Minibinder against the bifunctional (p)ppGpp synthase/hydrolase RelA of Variovorax

The target is the bifunctional (p)ppGpp synthase/hydrolase RelA from an unclassified Variovorax, possibly one domain of it.

Target sequence: MTTSAFNHLRFDAPVPEEAVVAARAFAIKAHGDQVYGDKSYVEGHLDRVEALVRFYKLPNFFRVGAYLHDTLEDTAVTQEELAQSFGVDIGDMVDCVSGFGETRRERNEDIVGKLQHNPQYVPLKLLDRLANVEACVEEGKLEFLPMYRKEMPMYYGLFSAAYPEAYARLCRALNW

Starting binder, 63 residues: MSEDLRLLQAALEAGDYDAAFNIIERIGKRPGSLSSDEDRALHAELVDRIVEEDKRPEGLFAQ

Predicted complex (target, then binder):
């Protein structure tokens, strides 16, 4: 169990830099040997999402979310563990951007449904998608771009409303 | 030929792009899933097909 020093983070309150450092450390432990291409999952993906959060000047709450956003999908971490370590609001945000279902379509539909009821968390999913798409472009992983483009109809309304500038960047990266 | 590649090829022949992307995602998540030169070449061919079909005016779906 990680320390509970940050078990009270709230969406509408300041989040200290130390909580972001703790979230990164938590993600390193949770993702273990998981990779993203030829890099660790943290270096290859999570750091990129967190850098986008900083670039778009979103609150530190989202930097914590960036490091934790795949823990429910990819690791043994539970929403209860996230809440105990970082607070209920962090657990809720990560759940909203985590898709559960047997197929990719079902998982995306699950995420869209949760984000429709929690639109304050849409920026995290938007920047997650942008990081994935930009990595695919940079690394020449052409098989994934058609997939992300096919998914845009279900997300574009949420994304464009949440952060038009980042949405426009995503559209340019997808040639959508 | 690996089973994932057989399934991917069948999905593309059927025009079932949801199934194709489930398989593409699965291949991408499994290190070493394409172990032979023949499998890597077939995978590249199937990727080229989906990229070219995505360039059509309607893309990969009838929307």
């Amino acid at each position: 169990m990680t320390t509970s020093a940050f078990n009270h983070l709230r969406f509408d309150a300041p989040v200290p830099e130390e909580a972001v450092v703790a979230a990164r450390a938590f993600a390193i432990k949770a993702h273990g040997d998981q990779v993203y291409g030829d890099k660790s999952y943290v270096e290859g993906h999570l750091d990129r999402v967190e850098a986008l959060v900083r670039f778009y000047k979103l609150p530190n709450f989202f930097r914590v979310g960036a490091y934790l956003h795949d823990t429910l999908e990819d690791t043994a971490v539970t929403q209860e563990e996230l809440a105990q370590s970082f607070g209920v609001d962090i657990g809720d945000m990560v759940d909203c951007v985590s898709g559960f279902g047997e197929t990719r379509r079902e998982r995306n539909e699950d995420i869209v449904g949760k984000l429709q009821h929690n639109p304050q968390y849409v920026p995290l999913k938007l920047l997650d998608r942008l990081a994935n798409v930009e990595a695919c472009v940079e690394e020449g992983k052409l098989e994934f771009l058609p997939m992300y483009r096919k998914e845009m109809p279900m997300y574009y309304g949420l994304f464009s409303a949440a952060y038009p500038e980042a949405y426009a960047r995503l559209c340019r990266a997808l040639n959508w | 030929m690996s089973e994932d590649l057989r399934l991917l090829q069948a999905a593309l022949e059927a025009g079932d792009y949801d199934a194709a992307f489930n398989i593409i995602e699965r291949i991408g998540k499994r290190p070493g899933s394409l172990s032979s030169d023949e499998d890597r070449a077939l995978h590249a061919e199937l990727v080229d097909r989906i990229v070219e079909e995505d360039k059509r005016p309607e893309g990969l779906f009838a929307q």

Every structure and every binding effect described here is computed; none has been measured in a laboratory.

The starting design is the first parent sequence, the design each mutant is built on and compared with. The first mutant carries one change, L60K, in the loop near the binder's C-terminus. In the parent sequence L60 makes only slight contact with the target's P146 and K150. The mutant is predicted to bind more weakly, so the parent sequence stays. K60 keeps a faint touch on K150 alone, and the neighbouring binder residue F61 moves from K150 to P146. A likely reason is charge: a lysine is set beside a target lysine, and the two repel.

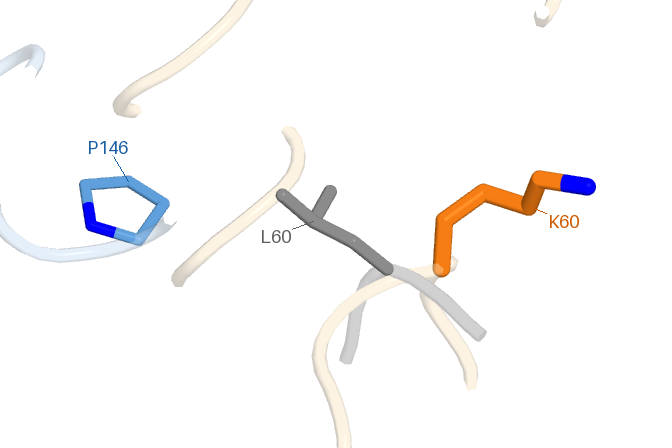
Close-up of L60K, with the old side chain gray, the new one orange and the target's P146 blue. Throughout, dashed lines are the polar contacts of just the one model drawn; only those that persist from model to model count as bonds in the text.

The next mutant is D18L. D18 sits on the binder's helix 2 and forms salt bridges with the target's R105 and K150. The change is expected to hurt badly, and the parent sequence is kept. The model finds no dependable placement for L18, so its contacts can't be read. Leucine has no charge to offer two basic residues, which probably accounts for much of the loss.

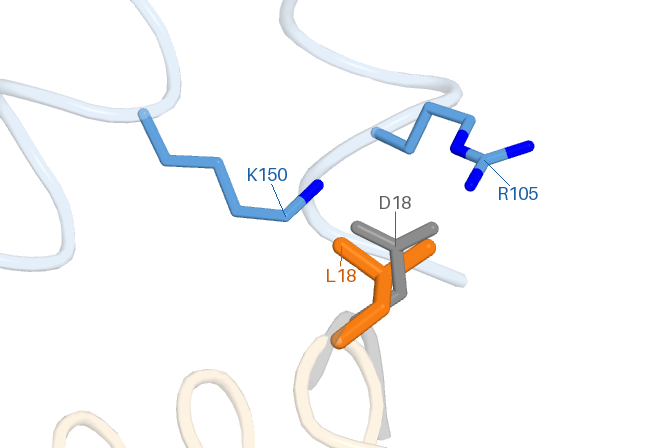
D18L laid onto the parent's pose, with the target's R105 and K150.

E25D shortens an acidic side chain further along helix 2. E25 forms salt bridges with the target's R104 and R107. Here the prediction shows no real difference, and the parent sequence remains in place. D25 holds both salt bridges and also rests against R104. The negative charge seems to matter more here than the length of the side chain carrying it.

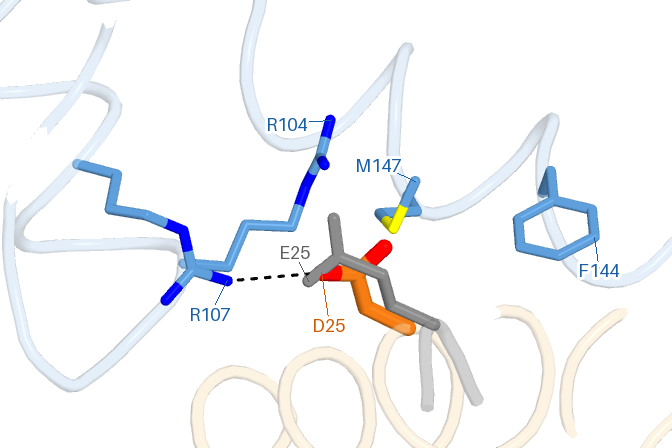
Close-up of E25D, with the target's R104, R107, F144 and M147.

Two changes on helix 2 come together in the following mutant, D18E and F21I. D18 has its salt bridges to R105 and K150, while F21 lies against the target's P146, M147 and K150. The pair is predicted to bind more weakly and is not kept. E18 retains the salt bridge with K150 and leans on M147, but loses R105. I21 sits against F144 and M147 instead. The whole pose shifts as well: binder residue Y17 leaves K150 and D54 no longer lies against R149. The lost salt bridge and the smaller, non-aromatic residue 21 could each contribute, and this mutant can't separate them.

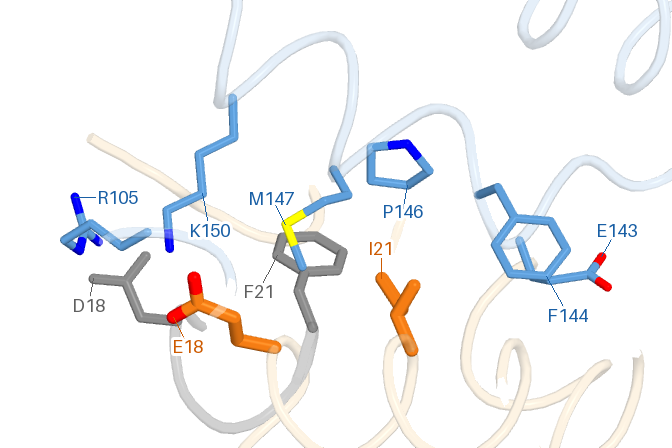
Close-up of D18E and F21I, with the target's R105, E143, F144, P146, M147 and K150.

V47I adds one carbon to a residue on helix 3 that sits against the target's E143. The mutant is expected to bind more weakly, so the parent sequence stands. I47 still meets E143, yet the binder settles differently. K29 gains a salt bridge with the target's D74, and I50 and V51 both reach E143, while Y17 and F61 come away from K150 and D54 from R149. The extra bulk may be what disturbs the fit, since the contact at position 47 itself survives.

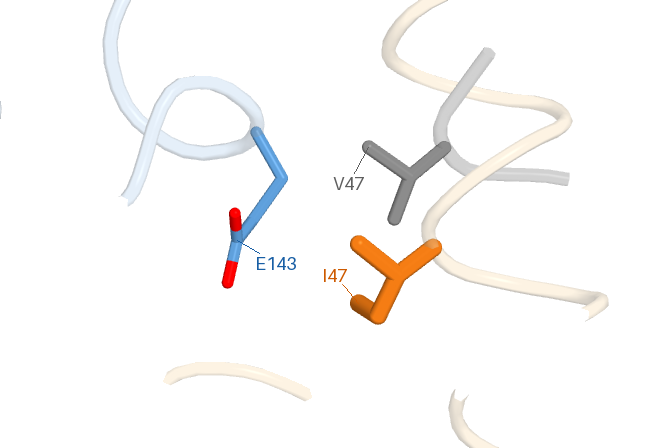
Close-up of V47I, with the target's E143.

Another double mutant joins F21Q to V51I. F21 covers P146, M147 and K150, and V51, on helix 3, rests on the target's L142. Predicted binding is far weaker, and the parent sequence is retained. Neither new residue has a placement that can be trusted. Swapping a large aromatic ring for a polar amide over P146 and M147 is a plausible cause, although V51I is present too and the pair doesn't isolate either change.

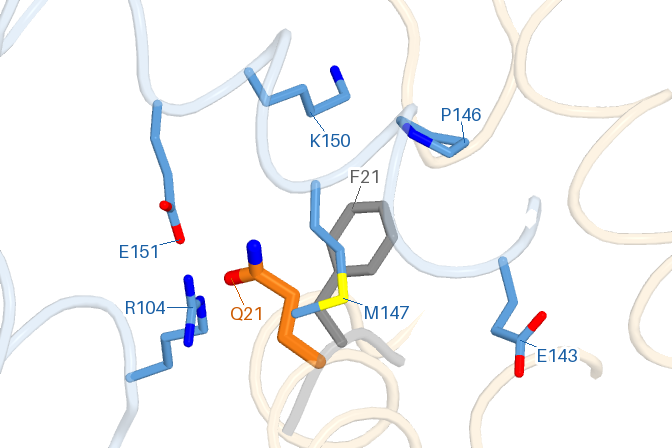
Close-up of F21Q, with the target's R104, E143, P146, M147, K150 and E151.

F21I returns in the next mutant, this time with E25Q. The parent residues are F21, against P146, M147 and K150, and E25, with its salt bridges to R104 and R107. This combination is predicted to bind far more weakly and is dropped. Again the model gives no reliable position for either residue. Glutamine is close to glutamate in size but uncharged, so it can't form those salt bridges; how the damage divides between the two changes is unknown.

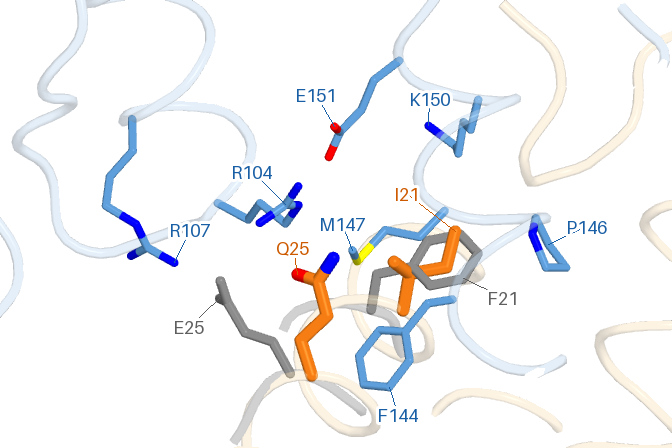
F21I and E25Q laid onto the parent's pose, with the target's R104, R107, F144, P146, M147, K150 and E151.

E25A tests position 25 alone, removing the side chain that pairs with R104 and R107. It is expected to hurt severely, and the parent sequence does not change. No trustworthy contacts are available for A25. Alanine brings neither charge nor reach, and beside the near-neutral E25D this points to the acidic group as the feature that counts.

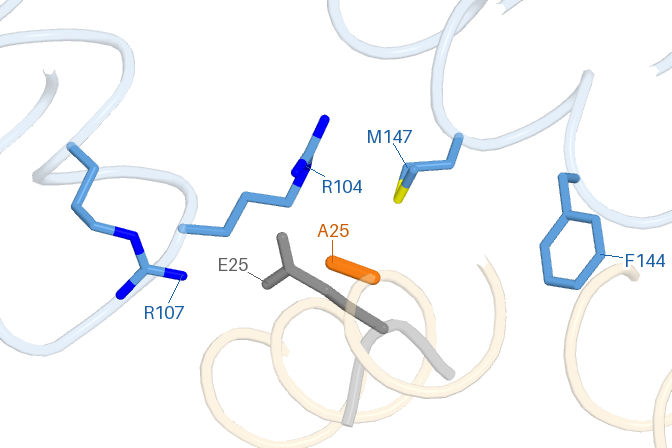
Close-up of E25A, with the target's R104, R107, F144 and M147.

D54A moves to helix 3. D54 forms a salt bridge with the target's R149 and also lies against P146 and R149. The mutant is predicted to bind far more weakly, leaving the parent sequence as it was. A54 still touches P146, but the salt bridge is gone and the pose shifts. D18 loses its salt bridge with K150, Y17 leaves K150 and F21 leaves P146. New contacts appear, among them a K29 salt bridge with D74 and P31 against V35, without making up for this in the prediction. Losing the negative charge opposite R149 is the simplest explanation.

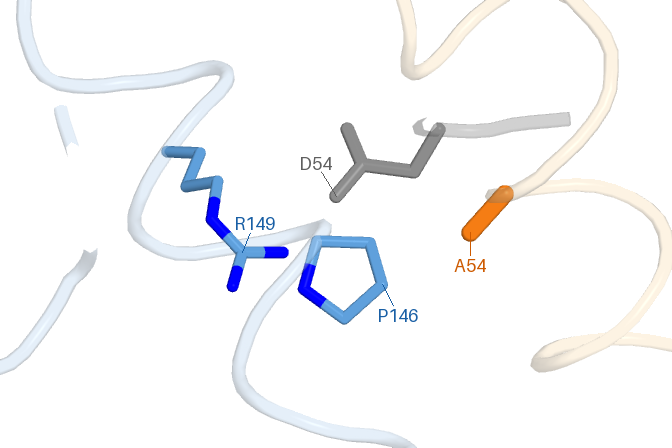
Close-up of D54A, with the target's P146 and R149.

F61M swaps an aromatic residue for a flexible one in the C-terminal loop. F61 sits against the target's K150 and P153. Predicted binding is essentially unchanged, and the parent sequence stays. M61 keeps K150 and gives up P153, while D54 loses its packing against R149. An aromatic ring does not appear to be essential at this position.

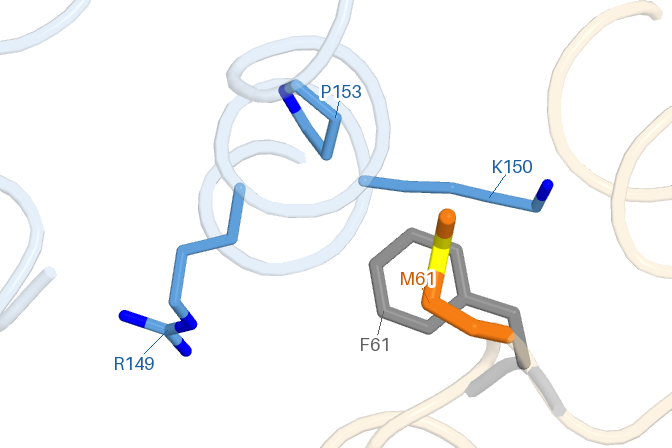
Close-up of F61M, with the target's R149, K150 and P153.

The next mutant pairs N22D with V51I. On helix 2, N22 rests on the target's T103 and its side chain hydrogen-bonds to the backbone of R104; on helix 3, V51 lies on L142. This mutant is predicted to bind more tightly and becomes the parent sequence. Both residues keep the contacts they had, so the contacts alone don't explain the gain. A negative charge near R104 and R107 is a reasonable guess, but V51I may contribute as much or more.

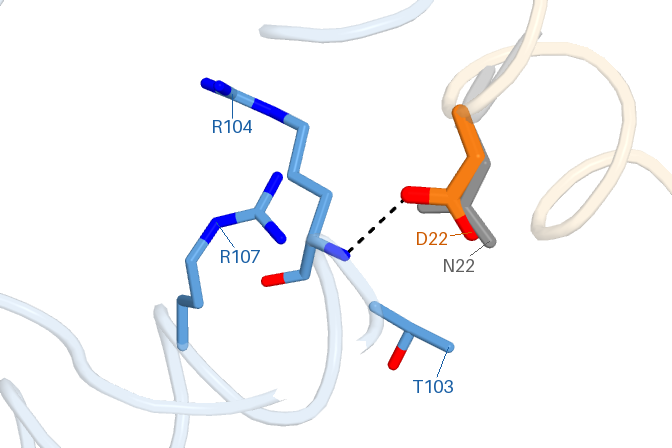
Close-up of N22D, with the target's T103, R104 and R107.

I24L, made on that new parent, reshapes a greasy residue on helix 2 that sits against the target's E143 and F144. It is expected to help, and the mutant takes over as the parent sequence. L24 keeps only F144, but the pose shifts at the far end of the helix. The backbones of G28 and K29 now hydrogen-bond to those of the target's G37 and V35, and K29 also lies on Y41. In exchange, D18 loses its salt bridge with R105, and F21 leaves P146 and K150. Leucine branches farther from the backbone than isoleucine, which may allow this different seating.

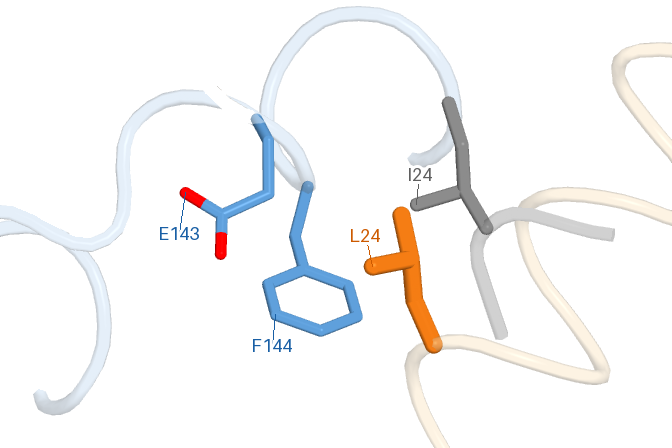
Close-up of I24L, with the target's E143 and F144.

I50M and L60R are tried together on this parent. I50, on helix 3, sits against E143, and L60, in the loop, lies on P146. The double mutant is predicted to bind more weakly, and the parent sequence is kept. M50 makes only glancing contact with E143, R60 finds no lasting partner, and F61 comes off M147 and K150. Like K60 before it, R60 puts a positive charge near K150, though I50M may share the blame.

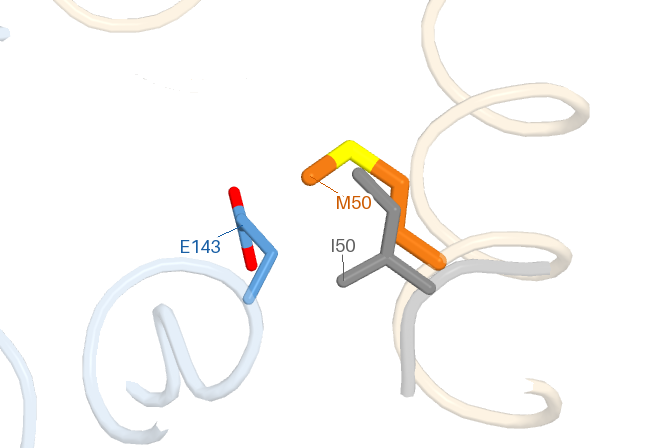
Close-up of I50M, with the target's E143.

F21N and K29Q change both halves of helix 2. In the current parent F21 touches the target's R104, F144, M147 and Y148. K29 has a salt bridge with D74, a backbone hydrogen bond with V35, and contacts with Q34 and Y41. Modelled binding becomes far weaker, so the parent sequence remains. Neither new side chain is placed reliably. Asparagine is small and polar where a ring had been, and glutamine lacks the charge that meets D74; either could be responsible.

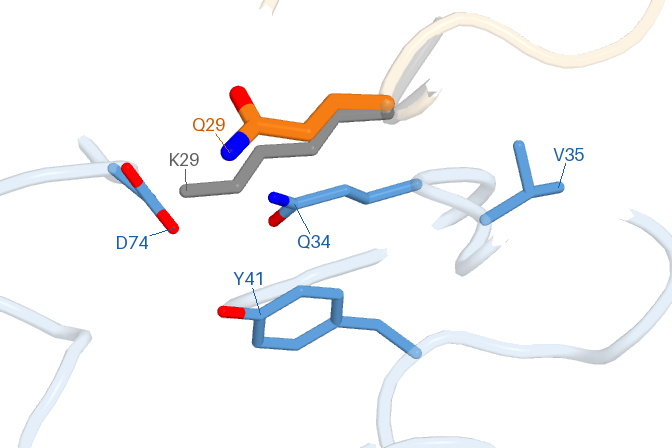
K29Q laid onto the parent's pose, with the target's Q34, V35, Y41 and D74.

K29L examines the lysine by itself, replacing the residue that pairs with D74 and lies against Q34 and Y41. The change is expected to hurt badly, and the parent sequence holds. L29 only grazes Q34, V35 and Y41, and the backbone bond between G28 and G37 is lost too. D18 regains its salt bridge with R105 and D22 a hydrogen bond to the backbone of R104, but the prediction stays poor. Leucine can't answer the negative charge of D74, which fits the size of the loss.

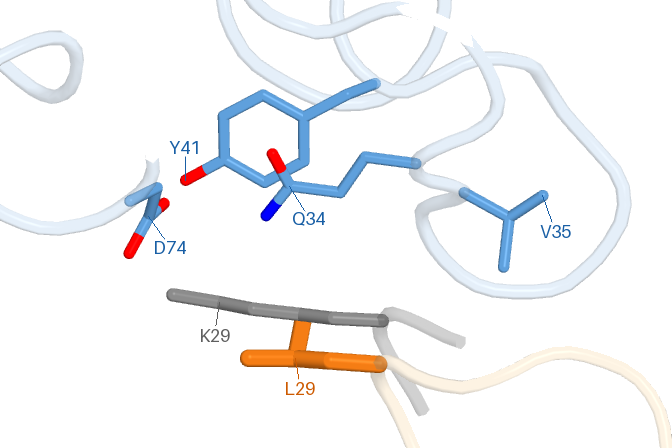
Close-up of K29L, with the target's Q34, V35, Y41 and D74.

L24Y brings an aromatic residue to position 24, where L24 sits against F144. The mutant is predicted to bind far more weakly, and the parent sequence is unchanged. Y24 actually touches both E143 and F144. Elsewhere, D18 gives up its salt bridge with K150, G28 its backbone bond with G37, and I51 its contact with E143. The bulky ring may fit here only by disturbing its surroundings.

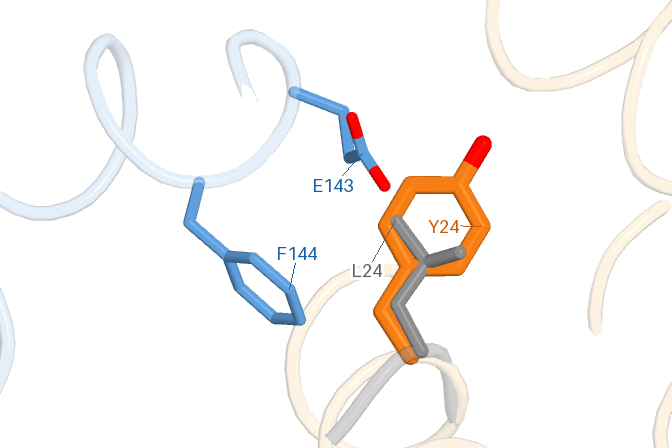
Close-up of L24Y, with the target's E143 and F144.

L24F keeps the ring but drops the hydroxyl, again in place of a leucine resting on F144. Predicted binding is far weaker here as well, and the parent sequence stays. F24 meets E143 and F144, yet the pose shifts and the backbone bonds from G28 to G37 and from K29 to V35 both disappear. With tyrosine and phenylalanine faring alike, the aromatic ring is a likelier problem than the hydroxyl.

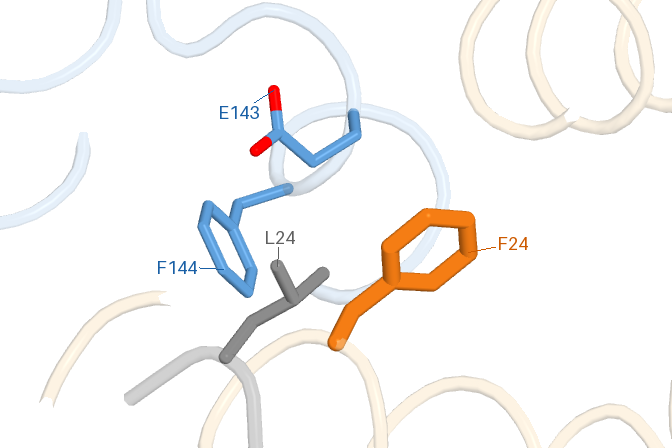
Close-up of L24F, with the target's E143 and F144.

L24M puts a long, unbranched side chain where L24 touches F144. This mutant is predicted to bind more tightly and becomes the parent sequence. M24 reaches both E143 and F144, while L60 leaves P146 and F61 leaves M147 and K150. The aromatic variants touch the same two residues, so those contacts alone can't explain the gain; methionine's flexibility may let it reach them with less disturbance.

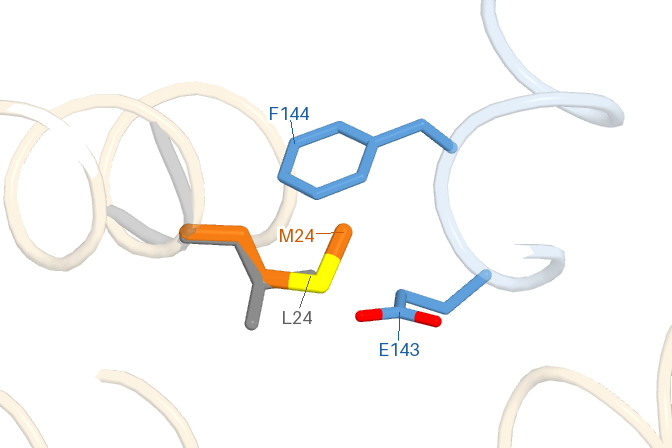
Close-up of L24M, with the target's E143 and F144.

That last mutant is the best design overall. It differs from the starting binder by N22D, I24M and V51I, and is predicted to bind far more tightly than it.

Final binder: MSEDLRLLQAALEAGDYDAAFDIMERIGKRPGSLSSDEDRALHAELVDRIIEEDKRPEGLFAQ

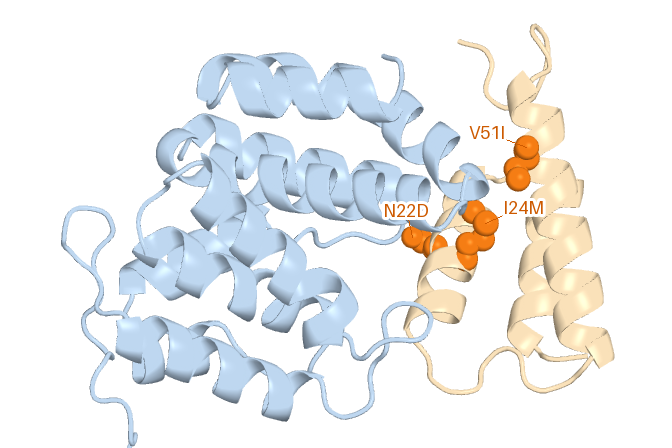
The whole final complex, with the target pale blue, the binder pale orange and the side chains that differ from the start shown as orange spheres.

What the predictions favor is a binder that matches charge on both sides of a greasy center. The target's basic residues, R104, R105, R107, R149 and K150, call for acidic side chains. D18, E25 and D54 each look costly to replace with an uncharged residue, while aspartate serves about as well as glutamate at position 25. D22 probably belongs to this group, since it forms a salt bridge with R107 in the final model, but it was only tried alongside V51I. At the other end, K29 should stay a lysine to meet D74, next to the backbone bonds that G28 and K29 make with the loop at G37 and V35.

Between these, F144 and M147 want nonpolar contact. Position 24 favors a flexible aliphatic side chain, with methionine ahead of leucine, leucine ahead of isoleucine, and aromatic rings best avoided. F21 is best left as phenylalanine: every mutant that replaces it is predicted to do worse, though always with a second change present. On helix 3, valine is preferred to isoleucine at position 47, isoleucine at 51 is promising but unproven alone, and I50 is worth keeping until methionine is tested there by itself. In the C-terminal loop, position 61 tolerates methionine in place of phenylalanine, at least in the starting design, while position 60 is a poor place for a positive charge so close to K150.